# Reshaping a minibinder against a LytTR-type domain

The starting design was an 83-residue helical minibinder whose second and third helices lay against the strands and loops of its target, an HTH LytTR-type domain-containing protein from Betaproteobacteria.

Target: MESAIGWEAAHRGPESTSKRRRLALKSGSRTFLVDVEQVDWVEAAGNYLVFHAGRERYTVRLTMREMEPRLAAANIVRIHKSTFVNLDRVKSIEPIHAGDHLVTLQDGTELVMSRTYRPRVNAALFLDDSPR

Starting design: SAIDILANMTPNDFNRIMDDMSRKMRRKLIRNPSEETKEEGKEFKERKARMFDLFFGNQDKKEQGASEEELEEILIELLELLQ

Predicted structure:
Amino acid sequence: MESAIGWEAAHRGPESTSKRRRLALKSGSRTFLVDVEQVDWVEAAGNYLVFHAGRERYTVRLTMREMEPRLAAANIVRIHKSTFVNLDRVKSIEPIHAGDHLVTLQDGTELVMSRTYRPRVNAALFLDDSPR
Amino acid sequence: SAIDILANMTPNDFNRIMDDMSRKMRRKLIRNPSEETKEEGKEFKERKARMFDLFFGNQDKKEQGASEEELEEILIELLELLQ
Repeated sequence: MESAIGWEAAHRGPESTSKRRRLALKSGSRTFLVDVEQVDWVEAAGNYLVFHAGRERYTVRLTMREMEPRLAAANIVRIHKSTFVNLDRVKSIEPIHAGDHLVTLQDGTELVMSRTYRPRVNAALFLDDSPR
Repeated sequence: SAIDILANMTPNDFNRIMDDMSRKMRRKLIRNPSEETKEEGKEFKERKARMFDLFFGNQDKKEQGASEEELEEILIELLELLQ
């Protein structure tokens, strides 16, 4: 079963820097057109990804690997083997234990960034990846 | 029971309940977890994955009786991990 996620790449044009991009998220028999900028974070559960957009949840049959390159174009980056976060929604990042960090979103959502993803997240935020 | 409620709820209700449980487990894992708590986190993740596969796979008209029984068993295990 194929998901309809690939629609976002077809929207590229000369004015794309200011345009909202939409994900076509198929959940059951319905397809939702979701502005990618409204996605706060994404979590994997089994064969499904849950897209969190405000109070909305879109549960779609996709994998982290399938979505990673598409979400990266929208500043939504992988912070854990099972989690993407929209960096525009991040309020703070602080160390907790064993190299993991607590990522707190503007709405108070608390997520774990594993040490494996720290360098790529720091690069995306233009932060120095100091060994501390 | 919570199991009977889960078996009859909408996708929105399912997601809300799973969000609440997942938030609680994340909080335990953030607060300098013991090795036992880290293992519980791995078990939680595996069972949550099975819950999603069963619940959303059932909407594709798979055999419901067997799926509901397994959903009930996993929900109990998830609640035990959150104690």

Helix 2 ran from target Arg57 to a hydrophobic patch of Ile96, Leu102 and Val112. Helix 3 covered target Ala45, Tyr48, Val50 and Thr59. All complexes described here were modeled, and every binding outcome is a prediction drawn from them, not a measurement. Each mutant was made from, and compared with, the best design so far.

## Mutant 1

The binder substitutions were p.Ala49Ser and p.Asp53Asn. Ala49 had grazed target Ala45 and Gly46, while Asp53 hydrogen-bonded to target Asn47. Predicted binding was essentially unchanged. Ser49 bonded to the Gly46 backbone and Asn53 kept only the backbone bond to Asn47, perhaps an even trade. The starting design stayed.

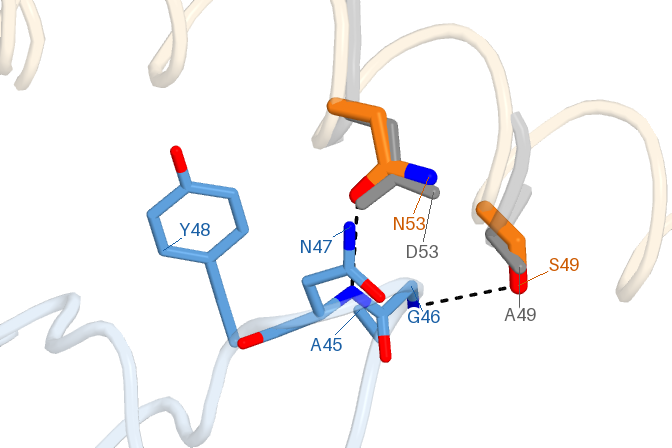
Binder p.Ala49Ser and p.Asp53Asn beside target Ala45, Gly46 and Asn47, with old side chains gray, new ones orange and target residues blue. Each close-up shows one of several predicted models, with close polar atoms joined by dashes; a bond that most other predictions lack is treated as absent in the text.

## Mutant 2

Here p.Asn15Gln came with p.Arg31Tyr. Asn15 had packed against target Arg57 and hydrogen-bonded to Thr59; Arg31 had no lasting partner. Predicted binding improved. Gln15 preserved those contacts, while Tyr31 both packed against and hydrogen-bonded to target Glu110, making the tyrosine the likelier contributor, though neither was tested alone. This became the best design so far.

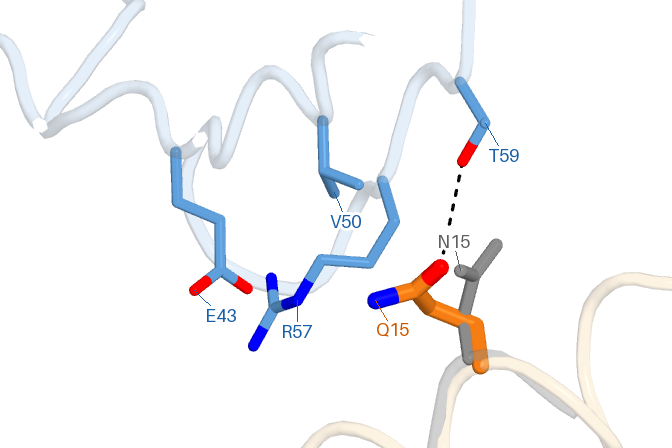
Binder p.Asn15Gln with target Arg57 and Thr59.

## Mutant 3

Binder Arg27, salt-bridged to target Glu110, and Gly57, brushing target Tyr48, underwent p.Arg27His and p.Gly57Trp. Predicted binding held about level. His27 only grazed Glu110 and Trp57 found no partner, so the salt bridge seemed dispensable. Neither substitution was kept.

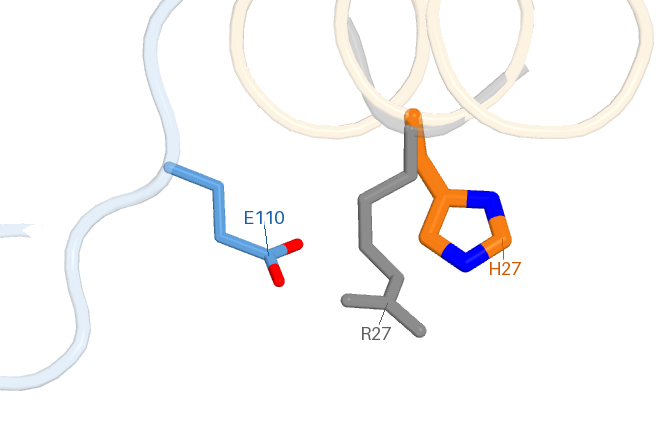
Binder p.Arg27His beside target Glu110.

## Mutant 4

This mutant combined p.Arg27Glu, p.Phe52Arg and p.Phe56Leu. Arg27 had paired with target Glu110, and both phenylalanines had rested on target Tyr48 and Thr59, with Phe52 also covering Ala45 and Val50. Predicted binding was greatly reduced, and the binder could not be placed reliably. An acid facing Glu110 and a charge on a nonpolar surface were both plausible causes.

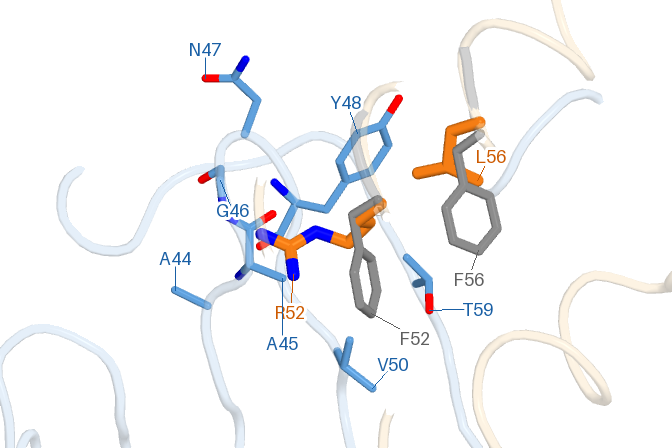
Binder p.Phe52Arg and p.Phe56Leu, laid onto the earlier pose, near target Ala45, Tyr48, Val50 and Thr59.

## Mutant 5

The substitution p.Arg26Gln replaced an arginine that bonded to the target's Glu110 backbone and lay on Leu111, and p.Phe52Met replaced the ring over Ala45 and Val50. There was little change in predicted binding. Gln26 made only glancing contacts, while Met52 held target Ala45 and Tyr48. Flexible, nonpolar methionine was apparently adequate, although new hydrogen bonds elsewhere may have compensated. Neither was retained.

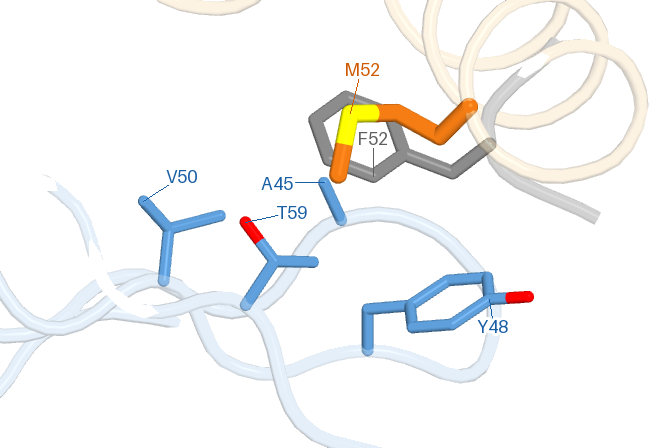
Binder p.Phe52Met with target Ala45, Tyr48, Val50 and Thr59.

## Mutant 6

Next came p.Asp19Glu, p.Phe52Thr and p.Glu63Tyr. Asp19 had salt-bridged target Arg57, Phe52 had covered the Val50 patch, and Glu63 had skimmed target Gly28 and Ser29. Predicted binding was reduced. Glu19 kept the bridge, Tyr63 had no partner, and Thr52 lost target Val50 and Thr59. Methionine had lost these too, so threonine's smaller, more polar side chain may have mattered.

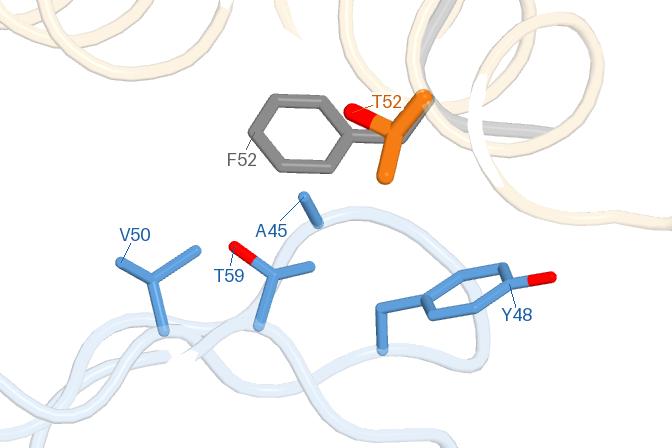
Binder p.Phe52Thr with target Ala45, Tyr48, Val50 and Thr59.

## Mutant 7

This mutant carried p.Lys45Trp, p.Gly57Ser and p.Glu63His. Lys45 had sat near the like-charged target Lys81; the other two had made only glancing contacts. Predicted binding stayed about the same. Ser57 brushed target Tyr48, and Trp45 and His63 engaged nothing steadily. Removing the apparent repulsion brought no evident benefit, and none was kept.

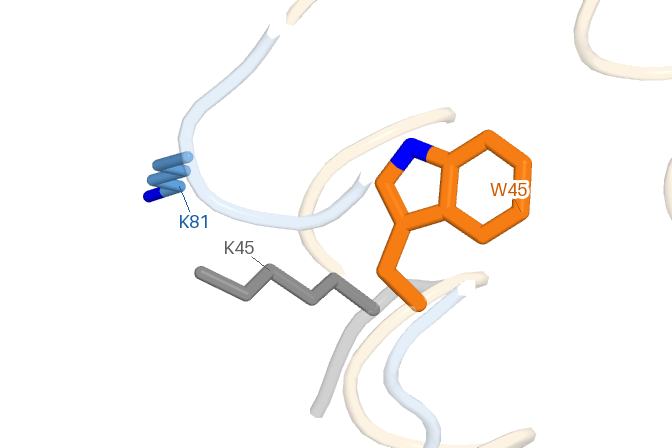
Binder p.Lys45Trp near target Lys81.

## Mutant 8

Helix 2 received p.Gln15Asn, p.Asp19Ile and p.Arg26Met, at residues that had bonded to target Thr59, Arg57 and the Glu110 backbone, respectively. The reduction in predicted binding was large. All those bonds disappeared, the pose shifted, and binder Tyr31 left Glu110. Losing several polar anchors together probably unseated the helix.

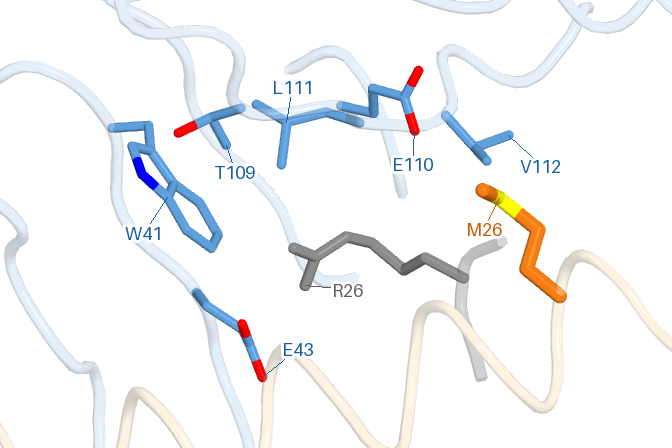
Binder p.Arg26Met near target Glu110, Leu111 and Val112.

## Mutant 9

The substitutions were p.Leu29Gln, p.Ile30Phe and p.Lys48Leu. Leu29's backbone had bonded to target His97, Ile30 had packed against Ile96 and Val112, and Lys48 had salt-bridged Glu43. Predicted binding was sharply reduced. The bond and bridge vanished, Phe30 reached Leu102 but lost Val112, and binder Tyr31 again left Glu110. The bulkier ring may have fitted poorly, though its effect was not isolated.

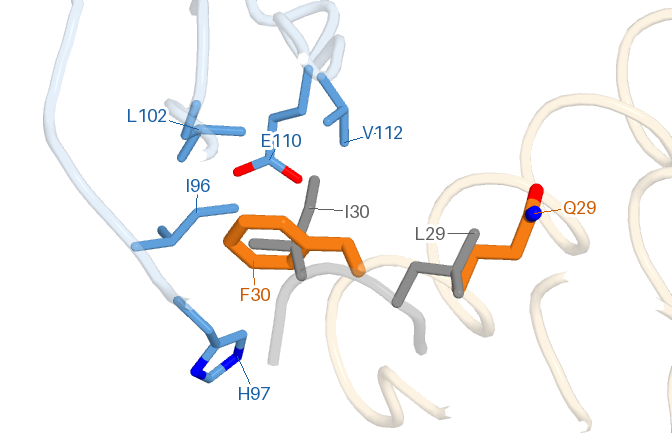
Binder p.Leu29Gln and p.Ile30Phe near target Ile96, His97, Leu102 and Val112.

## Mutant 10

With p.Leu29Arg and p.Tyr31Leu, the residues touching target His97 and Glu110 were replaced together. Predicted binding was reduced. Neither newcomer held a steady contact. Leucine lacks tyrosine's hydrogen-bonding hydroxyl, which could account for part of the loss.

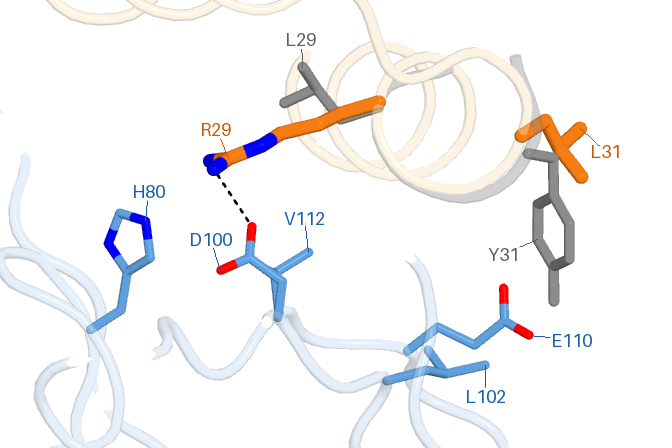
Binder p.Leu29Arg and p.Tyr31Leu near target Leu102, Glu110 and Val112.

## Mutant 11

This mutant joined p.Arg26Met, p.Arg27Lys and p.Lys48Leu. Both arginines had engaged target Glu110, and Lys48 had paired with Glu43. The result was reduced predicted binding. Lys27 preserved its bridge, Met26 packed against target Leu111 and Val112 without the backbone bond, and Leu48 disengaged. Since Gln26 had been tolerated without that bond, losing the Glu43 pairing was the stronger suspect.

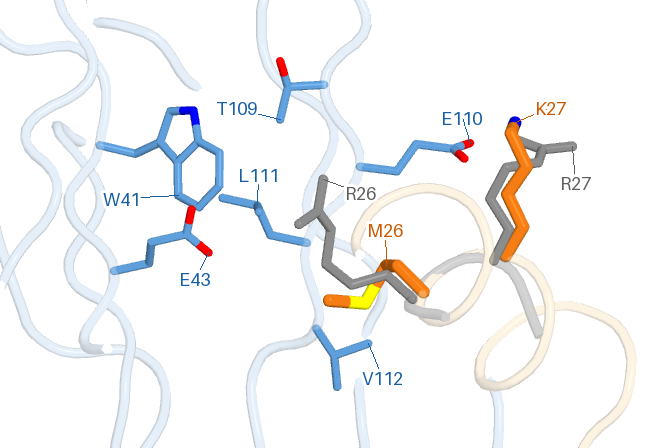
Binder p.Arg26Met and p.Arg27Lys near target Glu110, Leu111 and Val112.

## Mutant 12

Here p.Leu29Ile accompanied p.Glu63Leu. Leu29 had bonded through its backbone to target His97, and Glu63 had skimmed target Gly28 and Ser29. Predicted binding was again reduced. Ile29 merely brushed target Val112, and Leu63 had no partner. Every replacement of Leu29 lost the His97 bond, suggesting that leucine helped position the helix end.

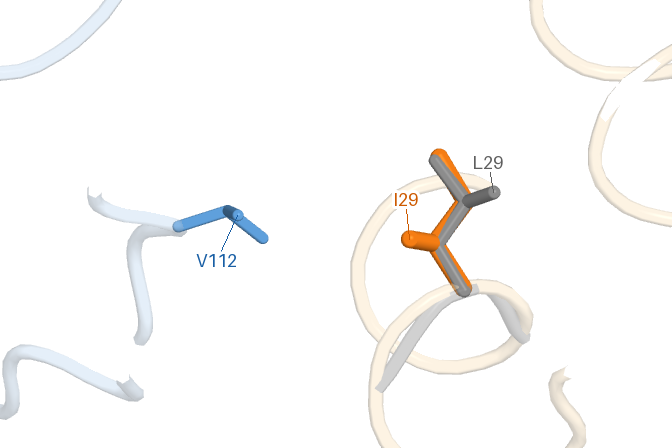
Binder p.Leu29Ile beside target Val112.

## Mutant 13

The substitutions p.Asp19Ile, p.Phe56Val and p.Glu63Asn replaced the acid paired with target Arg57, the ring on Tyr48 and Thr59, and the acid near Ser29. This reduced predicted binding. Ile19 packed against target His52 and Arg57, Val56 reached only Tyr48, and Asn63 made no lasting contact. Lost polarity at 19 and lost bulk at 56 could each have contributed.

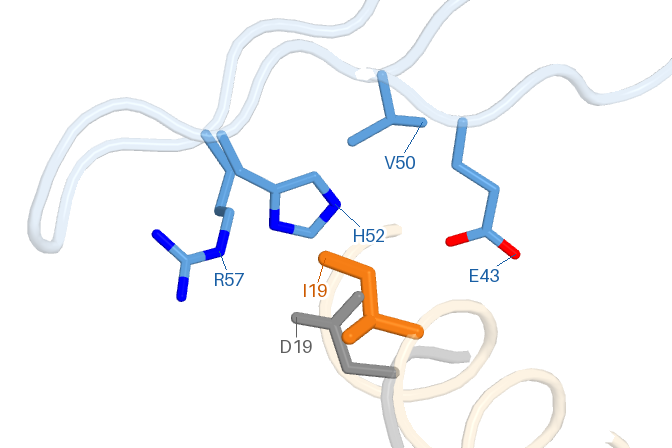
Binder p.Asp19Ile with target Glu43, His52 and Arg57.

## Mutant 14

This mutant paired p.Arg27His with p.Ala49Leu. Arg27 had bridged to target Glu110, and Ala49 had just reached Ala45 and Gly46. Predicted binding was reduced. His27 grazed Glu110, and Leu49 pressed against Gly46. With His27 and Ser49 both tolerated earlier, leucine was probably too large beside this loop.

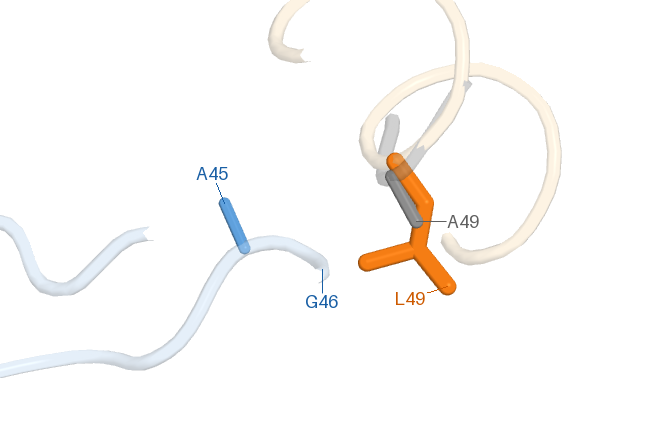
Binder p.Ala49Leu against target Ala45 and Gly46.

## Mutant 15

Two acids were lengthened by p.Asp19Glu and p.Asp53Glu. Asp19 had bridged to target Arg57, while Asp53 by now only brushed Asn47 and Tyr48. Predicted binding was virtually unchanged. Glu19 kept its bridge and packed against target His52 and Arg57, and Glu53 paired with Arg61. The contacts did not explain the lack of gain, and neither substitution was kept.

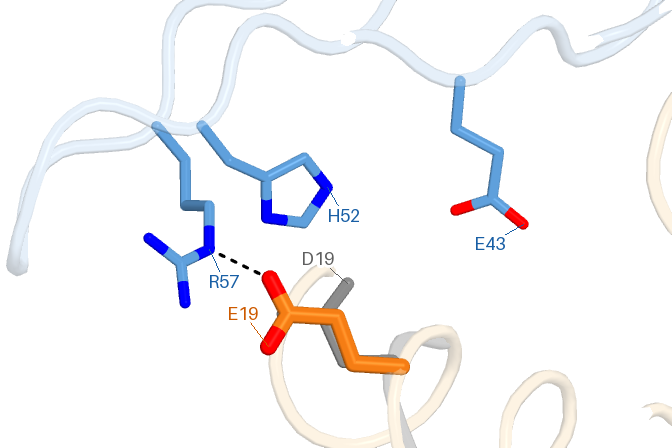
Binder p.Asp19Glu with target Glu43, His52 and Arg57.

## Mutant 16

The substitutions were p.Asp19Glu, p.Asp20Pro and p.Asp60Glu. Only Asp19 had held a steady partner, target Arg57. Predicted binding was improved. Glu19 kept that bridge, Pro20 stayed off the interface, and Glu60 hydrogen-bonded to target Tyr48 and salt-bridged Arg61. Binder Asp53 also regained its bonds to Asn47. Glu60's longer reach was the likeliest explanation, though it was not isolated. All three went into the new best design so far.

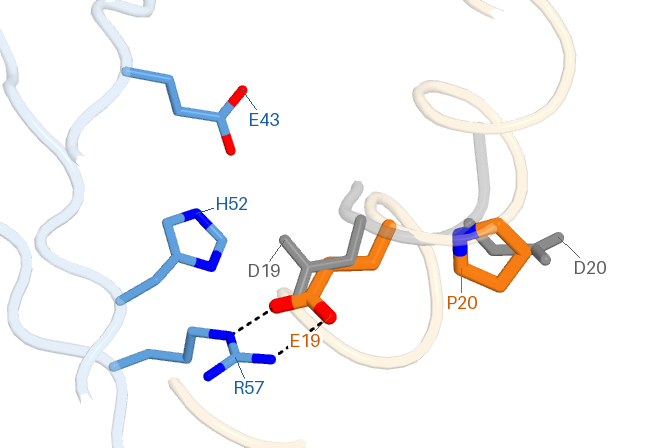
Binder p.Asp19Glu and p.Asp20Pro near target Glu43, His52 and Arg57.

## Mutant 17

This mutant carried p.Glu19Met, p.Phe52Trp and p.Glu60Asp. The glutamates had paired with target Arg57 and Arg61, and Phe52 had covered Ala45 and Val50. Predicted binding was severely reduced, with no dependable placement of the binder. Tryptophan may have crowded the patch, while the other substitutions removed one acid and shortened another.

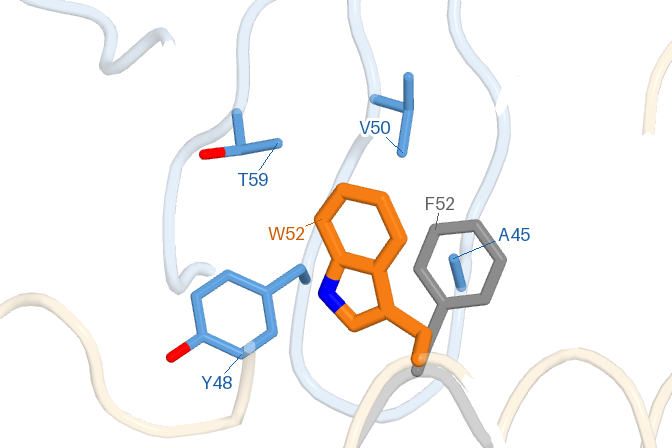
Binder p.Phe52Trp near target Ala45, Tyr48, Val50 and Thr59.

## Mutant 18

Here p.Glu19Gln neutralized the partner of target Arg57, and p.Lys45Asp reversed the charge near target Lys81. Predicted binding remained much the same. Gln19 hydrogen-bonded to target Glu43 instead, and Asp45 found no partner. Position 19 thus seemed to need polarity more than charge. Neither was carried forward.

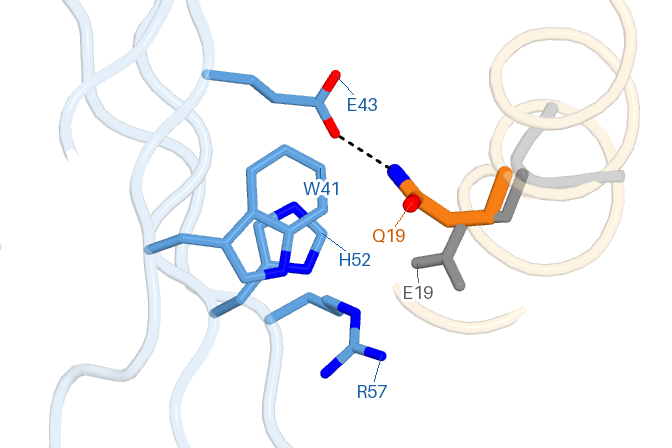
Binder p.Glu19Gln with target Glu43, His52 and Arg57.

## Mutant 19

The substitutions p.Ile30Ser and p.Phe52Ile altered the residues covering target Ile96, Leu102 and Val112, and target Ala45 and Val50, respectively. Predicted binding was greatly reduced. Ser30 scarcely reached its patch, Ile52 traded Val50 for Tyr48, and binder Arg27 lost its bridge to Glu110. Shrinking both hydrophobic anchors probably loosened both helices.

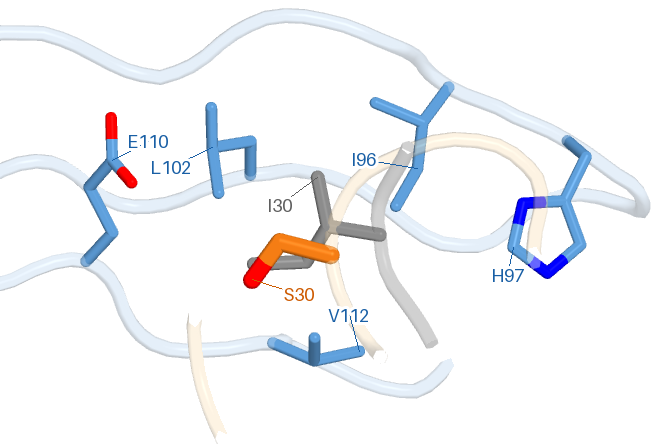
Binder p.Ile30Ser near target Ile96, Leu102 and Val112.

## What the target favors

The best design overall was mutant 16, carrying p.Asn15Gln, p.Asp19Glu, p.Asp20Pro, p.Arg31Tyr and p.Asp60Glu. Its interface was confidently modeled, and its predicted binding was greatly improved over the start.

Final design: SAIDILANMTPNDFQRIMEPMSRKMRRKLIYNPSEETKEEGKEFKERKARMFDLFFGNQEKKEQGASEEELEEILIELLELLQ

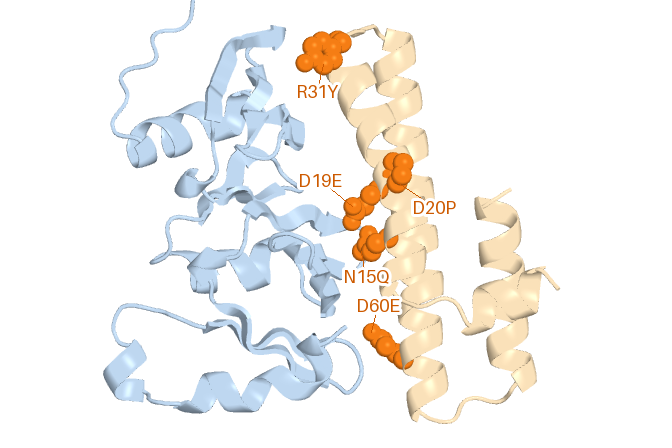
The final complex, with the target pale blue, the binder pale orange and side chains differing from the start as orange spheres.

Although substitutions were always tested in groups, the predictions favored two well-fitted hydrophobic anchors: binder Ile30 on target Ile96, Leu102 and Val112, and binder Phe52, or methionine, on the surface around target Ala45. Binder Phe56 added cover over target Tyr48 and Thr59, and Leu29 was best left alone.

Around these, they favored polar side chains with enough reach: Tyr31 for target Glu110, Glu60 for target Tyr48 and Arg61, Lys48 for target Glu43, an amide at 15 for target Thr59, and an acid or glutamine at 19 near target Arg57. Binder positions 27, 45, 53 and 57 tolerated some variation.

The changes to avoid were those that accompanied reduced predicted binding: serine or phenylalanine at binder position 30; charged, beta-branched or oversized residues at 52; smaller residues at 56; bulk at 49; and nonpolar replacements at 19, 26, 31 or 48.